The target is a DUF86 domain-containing protein from an unclassified Rhizobium.

Target sequence: MSEIDRLLDYLHRMQSAATQAIDFTRDLQPDAFERDTKTQMAVAMAFVLIGEAATRLSSRFPDFVADHPEIAWAKIRGMRDLIAHDYGELDMPVVWRTLKNELPVLIDLISQLHSRRMQGE

Starting minibinder sequence: MKEKYLENFSKEEAESLIKLLIEFYKDIKEDGDFSEEALKFFKEVAKILFEQFPPKELEEILKKQ

The two are predicted to dock like this:
Amino acid sequence: MSEIDRLLDYLHRMQSAATQAIDFTRDLQPDAFERDTKTQMAVAMAFVLIGEAATRLSSRFPDFVADHPEIAWAKIRGMRDLIAHDYGELDMPVVWRTLKNELPVLIDLISQLHSRRMQGE
Amino acid sequence: MKEKYLENFSKEEAESLIKLLIEFYKDIKEDGDFSEEALKFFKEVAKILFEQFPPKELEEILKKQ
Repeated sequence: MSEIDRLLDYLHRMQSAATQAIDFTRDLQPDAFERDTKTQMAVAMAFVLIGEAATRLSSRFPDFVADHPEIAWAKIRGMRDLIAHDYGELDMPVVWRTLKNELPVLIDLISQLHSRRMQGE
Repeated sequence: MKEKYLENFSKEEAESLIKLLIEFYKDIKEDGDFSEEALKFFKEVAKILFEQFPPKELEEILKKQ
């Protein structure tokens, strides 16, 4: 796998997991999400996957991360850490706001990066 | 830790979770550098999923792949 292909693969993993989390919750209201333990686990799993991909991307491509501050790399990695350490105490309103307010932005930013990188060297 | 009852997964929910587990497994196969916290979390999700479904139903879900 080429260096560029590996970078694109990490970005795709982040985008795919974010899309799945949104799909799991597309027809839910916040109060329904707070009662739905199965969906909460699925969303948390997606957040961990996003954070793991972001961590590996940051480790292997630190210049790319530095060049793209529009993506909240540290915040993304922090959400994974929170889930991994304190799942039973997780603040579901915070998870919901992240899911609805930040994941769509992340997906859009990754889509823009794919377009620019595919046209560049 | 707030332990709650876990309802049975629907077939559609199980398929989505299996897809996520497959993506996680691909990450291990390709790079193999996952945190212990992430591995523990995914093992627990897999355990819950496989405890909710008899092997026959899991096999049917996988055939739709």

All structures and effects here are computed predictions, and none has been measured.

## Candidate 1

Q: The starting binder has no reliably modelled position on the target, so its contacts are unknown. Do the swaps Glu30Tyr in its first helix and Val45Ile in its second sacrifice predicted binding strength?

A: No, predicted strength stays about the same. The placement remains uncertain, leaving no contacts to interpret, and neither swap is kept.

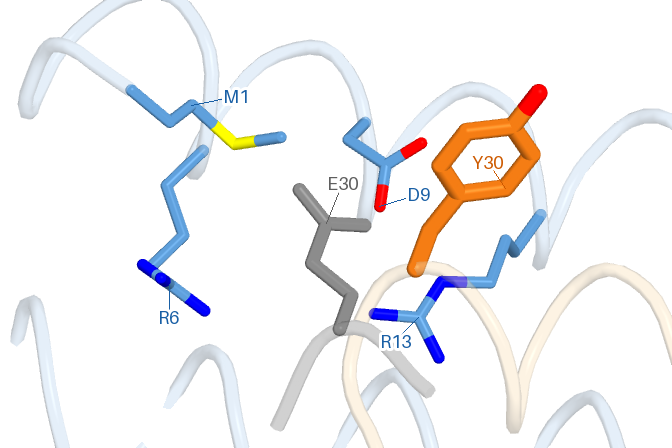
Glu30Tyr near target Arg6, Asp9 and Arg13, with the old side chain gray, the new one orange and target residues blue. These views use one predicted model apiece and draw its polar contacts as dashes; only those that persist from model to model count as bonds in the text.

## Candidate 2

Q: Is the starting binder improved by Asp27Leu in the first helix and Phe34Tyr in the following loop, both at positions without known contacts?

A: It appears so, by a large margin. Leu27 nestles among the target's Tyr10, Arg13, Glu52, Ala53 and Arg56, and its backbone hydrogen-bonds to Arg56. Tyr34 only grazes target Glu52 and Arg56. Leucine probably suits the ring and hydrocarbon stems here better than a charged aspartate, though the swaps are not tested separately. This becomes the best design so far.

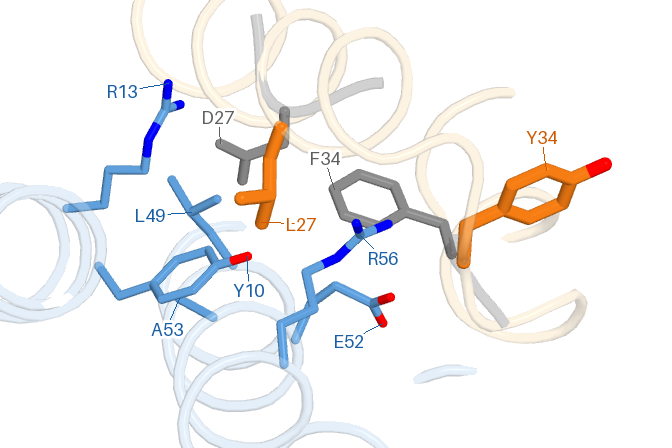
Asp27Leu and Phe34Tyr with target Tyr10, Arg13, Glu52, Ala53 and Arg56.

## Candidate 3

Q: In the binder's first helix, Leu17 rests against target Ala42 and Met45, while Lys19 skims target Gln20. Is the predicted effect of Leu17Gln with Lys19Arg on affinity enhancing, neutral or detrimental?

A: Strongly detrimental. Gln17 keeps leucine's neighbors and hydrogen-bonds to the backbone of target Lys38, while Arg19 finds no lasting partner. Binder Tyr5 and Leu6 lose their packing around target Thr37. A polar amide may fit poorly on this greasy patch, though either swap could be responsible. Both are dropped.

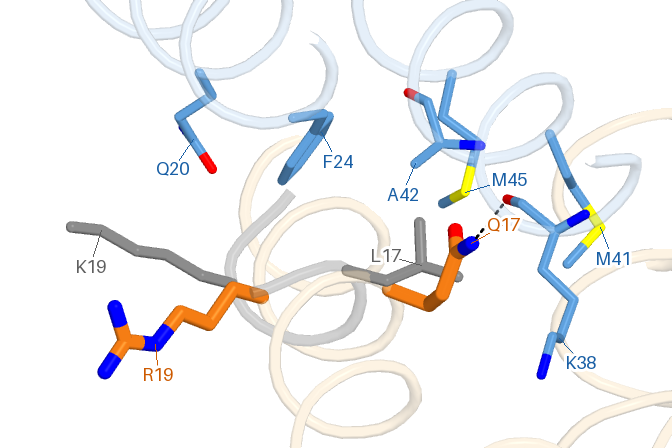
Leu17Gln and Lys19Arg with target Gln20, Lys38, Ala42 and Met45.

## Candidate 4

Q: How do Tyr5Asp, Leu21Phe and Glu30Gly alter the modelled interaction? Binder Tyr5 touches target Thr37 and bonds to it through the backbone, Leu21 meets target Met45, and Glu30 forms a salt bridge with target Arg13.

A: It is greatly diminished, and the binder no longer has a dependable placement. Losing an aromatic ring, crowding Met45 or loosening the helix with glycine could each contribute. None is kept.

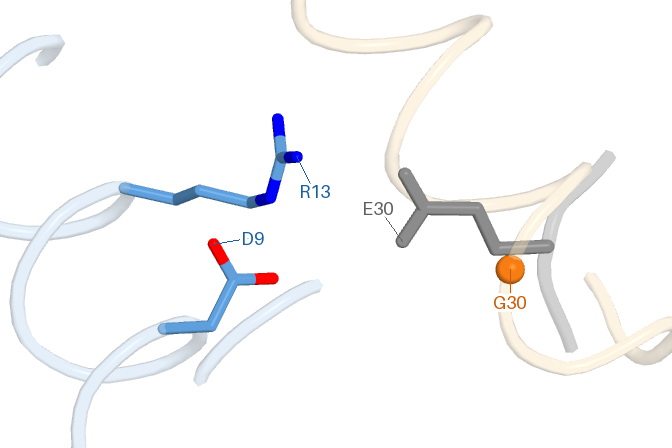
Glu30Gly with target Asp9 and Arg13.

## Candidate 5

Q: Do Ser16Lys and Ala38Ser sacrifice predicted binding strength? Binder Ser16, in the first helix, touches target Phe24, and Ala38, in the second, brushes target Val48, Glu52 and Arg80.

A: No, predicted strength improves. Lys16 stays against Phe24 and forms a salt bridge with target Asp23, while Ser38 hydrogen-bonds to Glu52. Each plausibly helps by offering an acidic group a partner. Both carry forward into the best design so far.

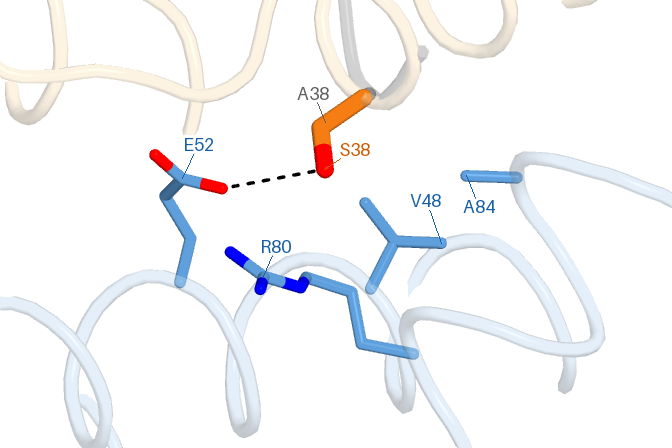
Ala38Ser with target Val48, Glu52 and Arg80.

## Candidate 6

Q: Is the binder improved by Met1Phe, Glu3Ser and Glu37Met? In its N-terminal loop, Met1 grazes target Tyr87 and Glu3 has no regular partner; in its second helix, Glu37 lies against target Ala84 and His85.

A: It appears not; predicted binding hardly changes. Phe1 leans on Tyr87, Ser3 stays free, and Met37 retains only Ala84. Gains and losses may cancel, and the swaps are set aside.

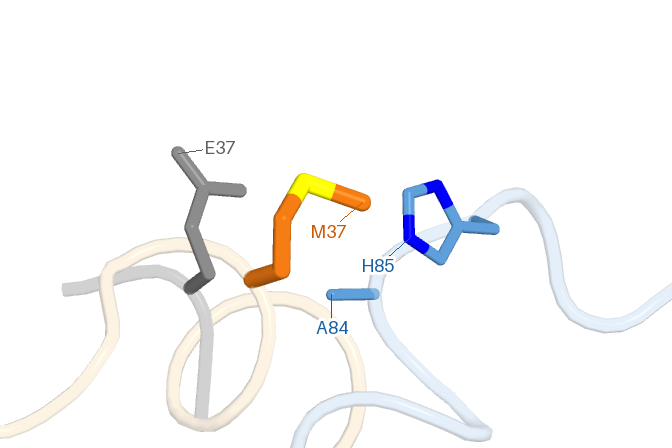
Glu37Met with target Ala84 and His85.

## Candidate 7

Q: Classify the predicted effect on affinity of the loop swaps Lys4Leu, Leu6Val and Ser35Asp. Binder Lys4 has no consistent contact, Leu6 skims target Thr37, and the backbone of Ser35 hydrogen-bonds to target Glu52.

A: Enhancing. Leu4 meets target Tyr87, and Val6 settles against target Lys38 and Met41. Asp35 keeps the backbone bond and reaches the oppositely charged target Arg80. Binder Glu7 gains backbone-mediated hydrogen bonds with Thr37, although Ser38 loses its bond to Glu52. A better-seated N-terminal loop may explain the gain, but no swap is isolated. All three join the best design so far.

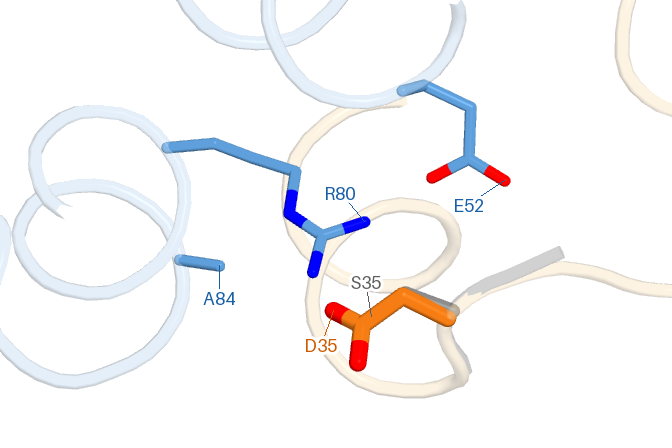
Ser35Asp with target Glu52 and Arg80.

## Candidate 8

Q: How do Lys26Glu and Ile28Val, late in the first helix, alter the modelled interaction? Binder Lys26 lightly touches target Arg13, and Ile28 rests on target Glu52.

A: They leave it essentially unaltered. Glu26 forms no salt bridge with Arg13, and the shorter Val28 merely brushes target Arg56. Both positions seem peripheral, and neither swap is kept.

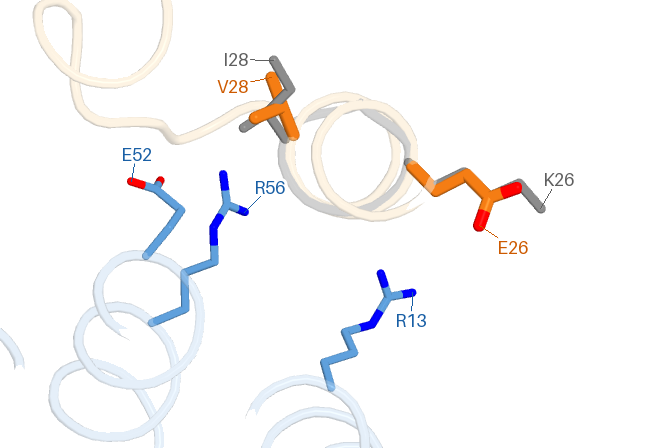
Lys26Glu and Ile28Val with target Arg13, Glu52 and Arg56.

## Candidate 9

Q: Do Glu7Pro and Glu37Asn sacrifice predicted binding strength? Binder Glu7 hydrogen-bonds with target Thr37, touches Lys38 and sits near the like-charged Asp36. Binder Glu37 contacts target Ala84 and His85.

A: Yes, predicted strength falls. Pro7 only skims Thr37 and Lys38, Asn37 keeps just Ala84, and binder Leu4 and Val6 lose their packing. Proline has no backbone NH to donate and restricts the chain's shape, which may unseat the loop. Both swaps are dropped.

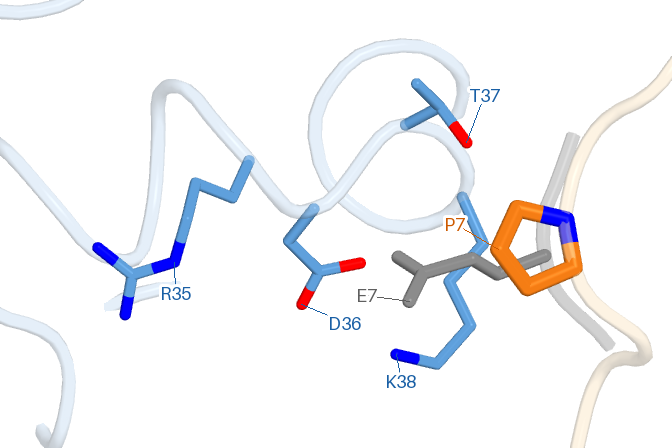
Glu7Pro with target Asp36, Thr37 and Lys38.

## Candidate 10

Q: Is the binder improved by Glu23Gln, Glu30Gln and Glu37Asn? Its Glu23 hydrogen-bonds to target Gln20, Glu30 pairs with target Arg13 near the like-charged Asp9, and Glu37 touches target Ala84 and His85.

A: It appears not; predicted binding is about level. Gln23 keeps its bond, Gln30 hydrogen-bonds to Asp9 and Arg13, and Asn37 keeps both neighbors while bonding to His85. Neutral amides seem adequate here, but are not adopted.

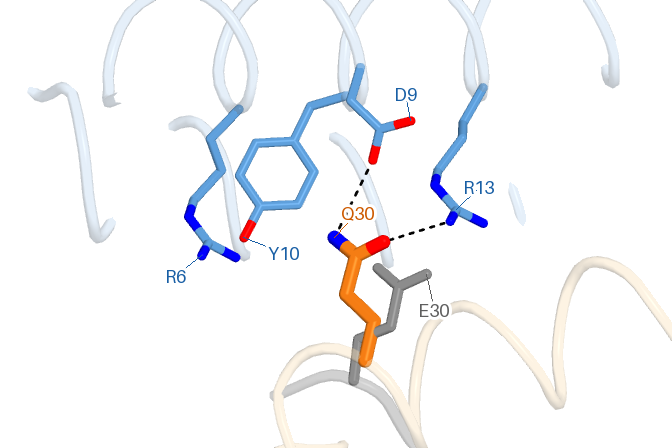
Glu30Gln with target Asp9 and Arg13.

## Candidate 11

Q: Are Glu7Pro, Asp33Glu and Glu37Asn together predicted to enhance affinity, leave it alone or harm it? Binder Asp33, in the loop between helices, bonds through its backbone to target Arg56. Glu7 holds target Thr37 and Lys38, and Glu37 meets target Ala84 and His85.

A: To harm it. Glu33 keeps its bond and adds packing with Arg56, and Asn37 bonds to His85. Pro7 touches target Lys38 and Met41, but the Thr37 bonds vanish, as does the packing of binder Leu4 and Val6. Since Asn37 is tolerated in candidate 10, proline is the likeliest cause. Nothing is kept.

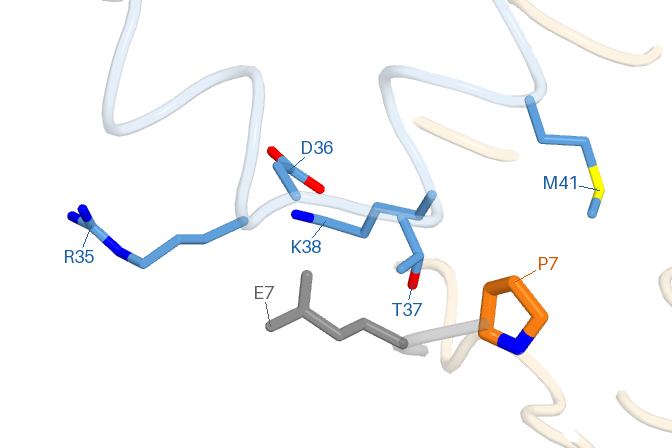
Glu7Pro with target Thr37, Lys38 and Met41.

## Candidate 12

Q: How do Glu7Ser and Phe42Tyr alter the modelled interaction? Binder Glu7 bonds with target Thr37, and Phe42, in the second helix, lies against target Met45.

A: It stays much the same. Ser7 hydrogen-bonds to Thr37 through both backbone and side chain, and also to the backbone of target Lys38. Tyr42 still meets Met45. Position 7 apparently needs hydrogen bonding more than charge. Neither swap is adopted.

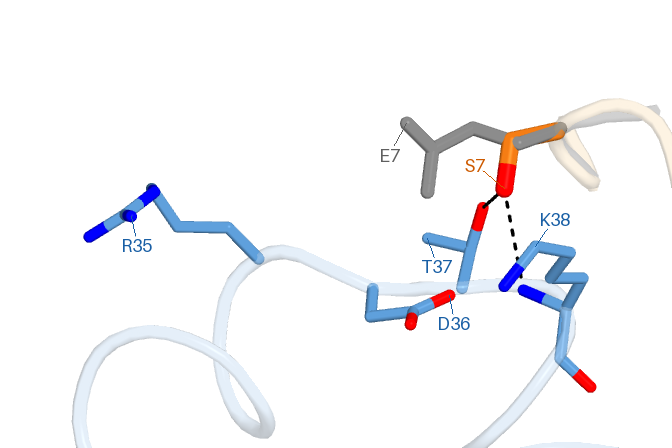
Glu7Ser with target Thr37 and Lys38.

## Candidate 13

Q: Do Glu7Pro, Glu23Gln and Glu37Asn sacrifice predicted binding strength? The binder's three glutamates engage, respectively, the target's Thr37 and Lys38, its Gln20, and its Ala84 and His85.

A: Yes, the predicted loss is large. Gln23 keeps its bond and adds target Leu49, while Asn37 retains only Ala84. Pro7 touches only Lys38, and binder Val6 comes off target Lys38 and Met41. Both amides are tolerated in candidate 10, again implicating proline, though the contacts do not explain the steeper fall. All are dropped.

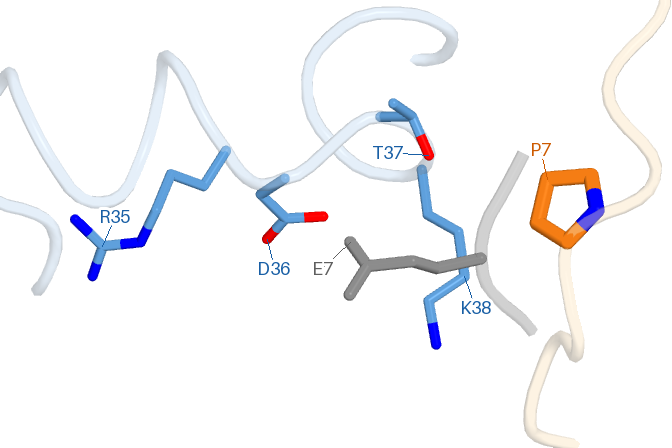
Glu7Pro with target Asp36, Thr37 and Lys38.

## Candidate 14

Q: Is the binder improved by Glu7Asn and Phe41Tyr? Its Glu7 bonds with target Thr37, and Phe41, in the second helix, sits among target Ala44, Met45, Val48, Ile83 and Tyr87.

A: It appears not; predicted binding worsens sharply. Asn7 touches target Lys38 but makes no Thr37 bonds. Tyr41 hydrogen-bonds to the backbone of target Met41 and loses Val48. Its hydroxyl may displace the ring in a largely nonpolar pocket, though the lost loop bonds could matter as much. Neither is kept.

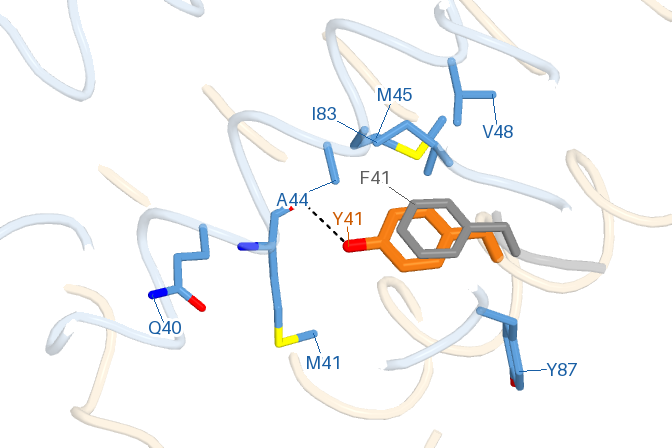
Phe41Tyr with target Met41, Ala44, Met45, Val48, Ile83 and Tyr87.

## Candidate 15

Q: Classify the predicted effect of Glu7Tyr, Lys16Asp and Phe24Leu on affinity. Binder Glu7 bonds with target Thr37, Lys16 now simply rests on the target's Phe24, and the binder's own Phe24 spans target Met45, Val48, Leu49 and Glu52.

A: Strongly detrimental. Tyr7 touches target Thr37, Lys38 and Met41 without hydrogen bonding, and binder Val6 loses its packing. Asp16 keeps its neighbor, while Leu24 reaches only Leu49 and Glu52. An unseated loop and an underfilled hydrophobic patch are both plausible causes. All three are discarded.

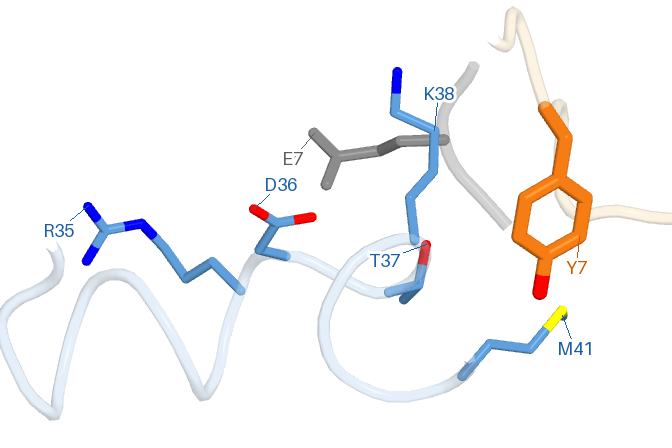
Glu7Tyr with target Thr37, Lys38 and Met41.

## Candidate 16

Q: How do Glu30Gln and Glu37Asn alter the modelled interaction? Binder Glu30 lies between the target's attracting Arg13 and repelling Asp9, and Glu37 touches target Ala84 and His85.

A: They leave it about unchanged. Gln30 hydrogen-bonds to Asp9 and Arg13, perhaps offsetting the lost salt bridge by removing repulsion. Asn37 keeps only Ala84, suggesting the His85 contact is dispensable. The swaps are not retained.

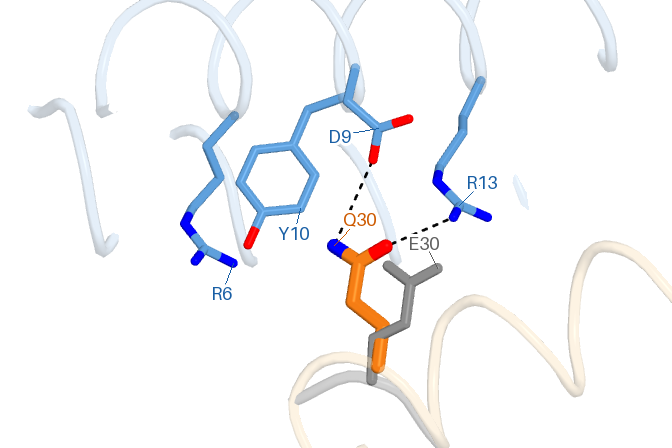
Glu30Gln with target Asp9 and Arg13.

## Candidate 17

Q: Do Lys16Val, Leu20Phe and Phe41Tyr sacrifice predicted binding strength? Binder Lys16 touches target Phe24; Leu20, in the first helix, fits among target Ala17, Phe24, Met45, Ala46 and Leu49; and Phe41 fills the pocket by target Val48 and Ile83.

A: Yes, predicted strength drops steeply. Val16 keeps its neighbor, but Phe20 trades Ala17 and Phe24 for target Gln20, and Tyr41 loses Val48 and Ile83. Binder Glu7 also loses its bonds with target Thr37. The larger side chains may push the helices out of place, though no single swap can be blamed. None is kept.

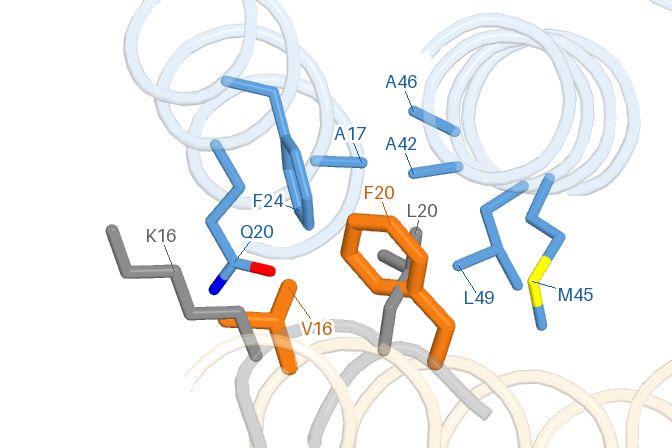
Leu20Phe and Lys16Val with target Ala17, Gln20, Phe24, Met45, Ala46 and Leu49.

## The best design

Candidate 7 is the best overall, with a confidently modelled interface and far better predicted binding than the start. It carries Lys4Leu, Leu6Val, Ser16Lys, Asp27Leu, Phe34Tyr, Ser35Asp and Ala38Ser.

Final sequence: MKELYVENFSKEEAEKLIKLLIEFYKLIKEDGDYDEESLKFFKEVAKILFEQFPPKELEEILKKQ

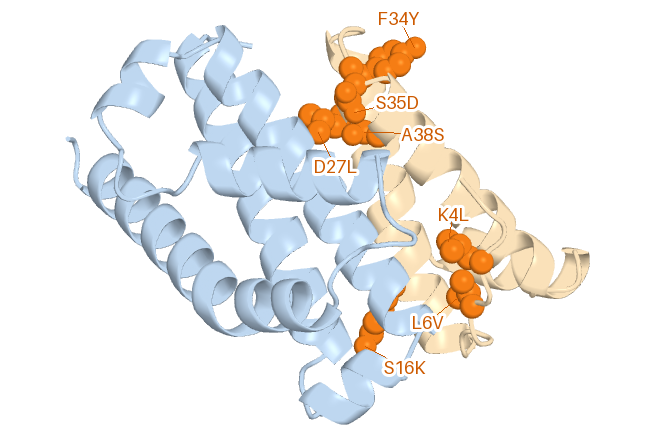
The final complex, with the target pale blue, the binder pale orange and side chains that differ from the start as orange spheres.

The predictions favor a hydrophobic core around the target's Met45, Val48 and Leu49, supplied by binder Leu17, Leu20, Leu21, Phe24 and Phe41. At one end, they favor leucine at binder position 27, against target Tyr10, Ala53 and Arg56. At the other, they favor nonpolar binder residues 4 and 6 against target Tyr87 and Met41, with glutamate or serine at binder position 7 hydrogen-bonding to target Thr37. The polar rim is more forgiving, with binder positions 23, 30 and 37 accepting acids or amides.

The predictions disfavor proline at binder position 7, and other changes that break the loop's bonds with target Thr37. Glutamine at binder position 17, phenylalanine at 20 or 21, leucine at 24 and tyrosine at 41 also look best avoided, though each is seen only alongside other swaps.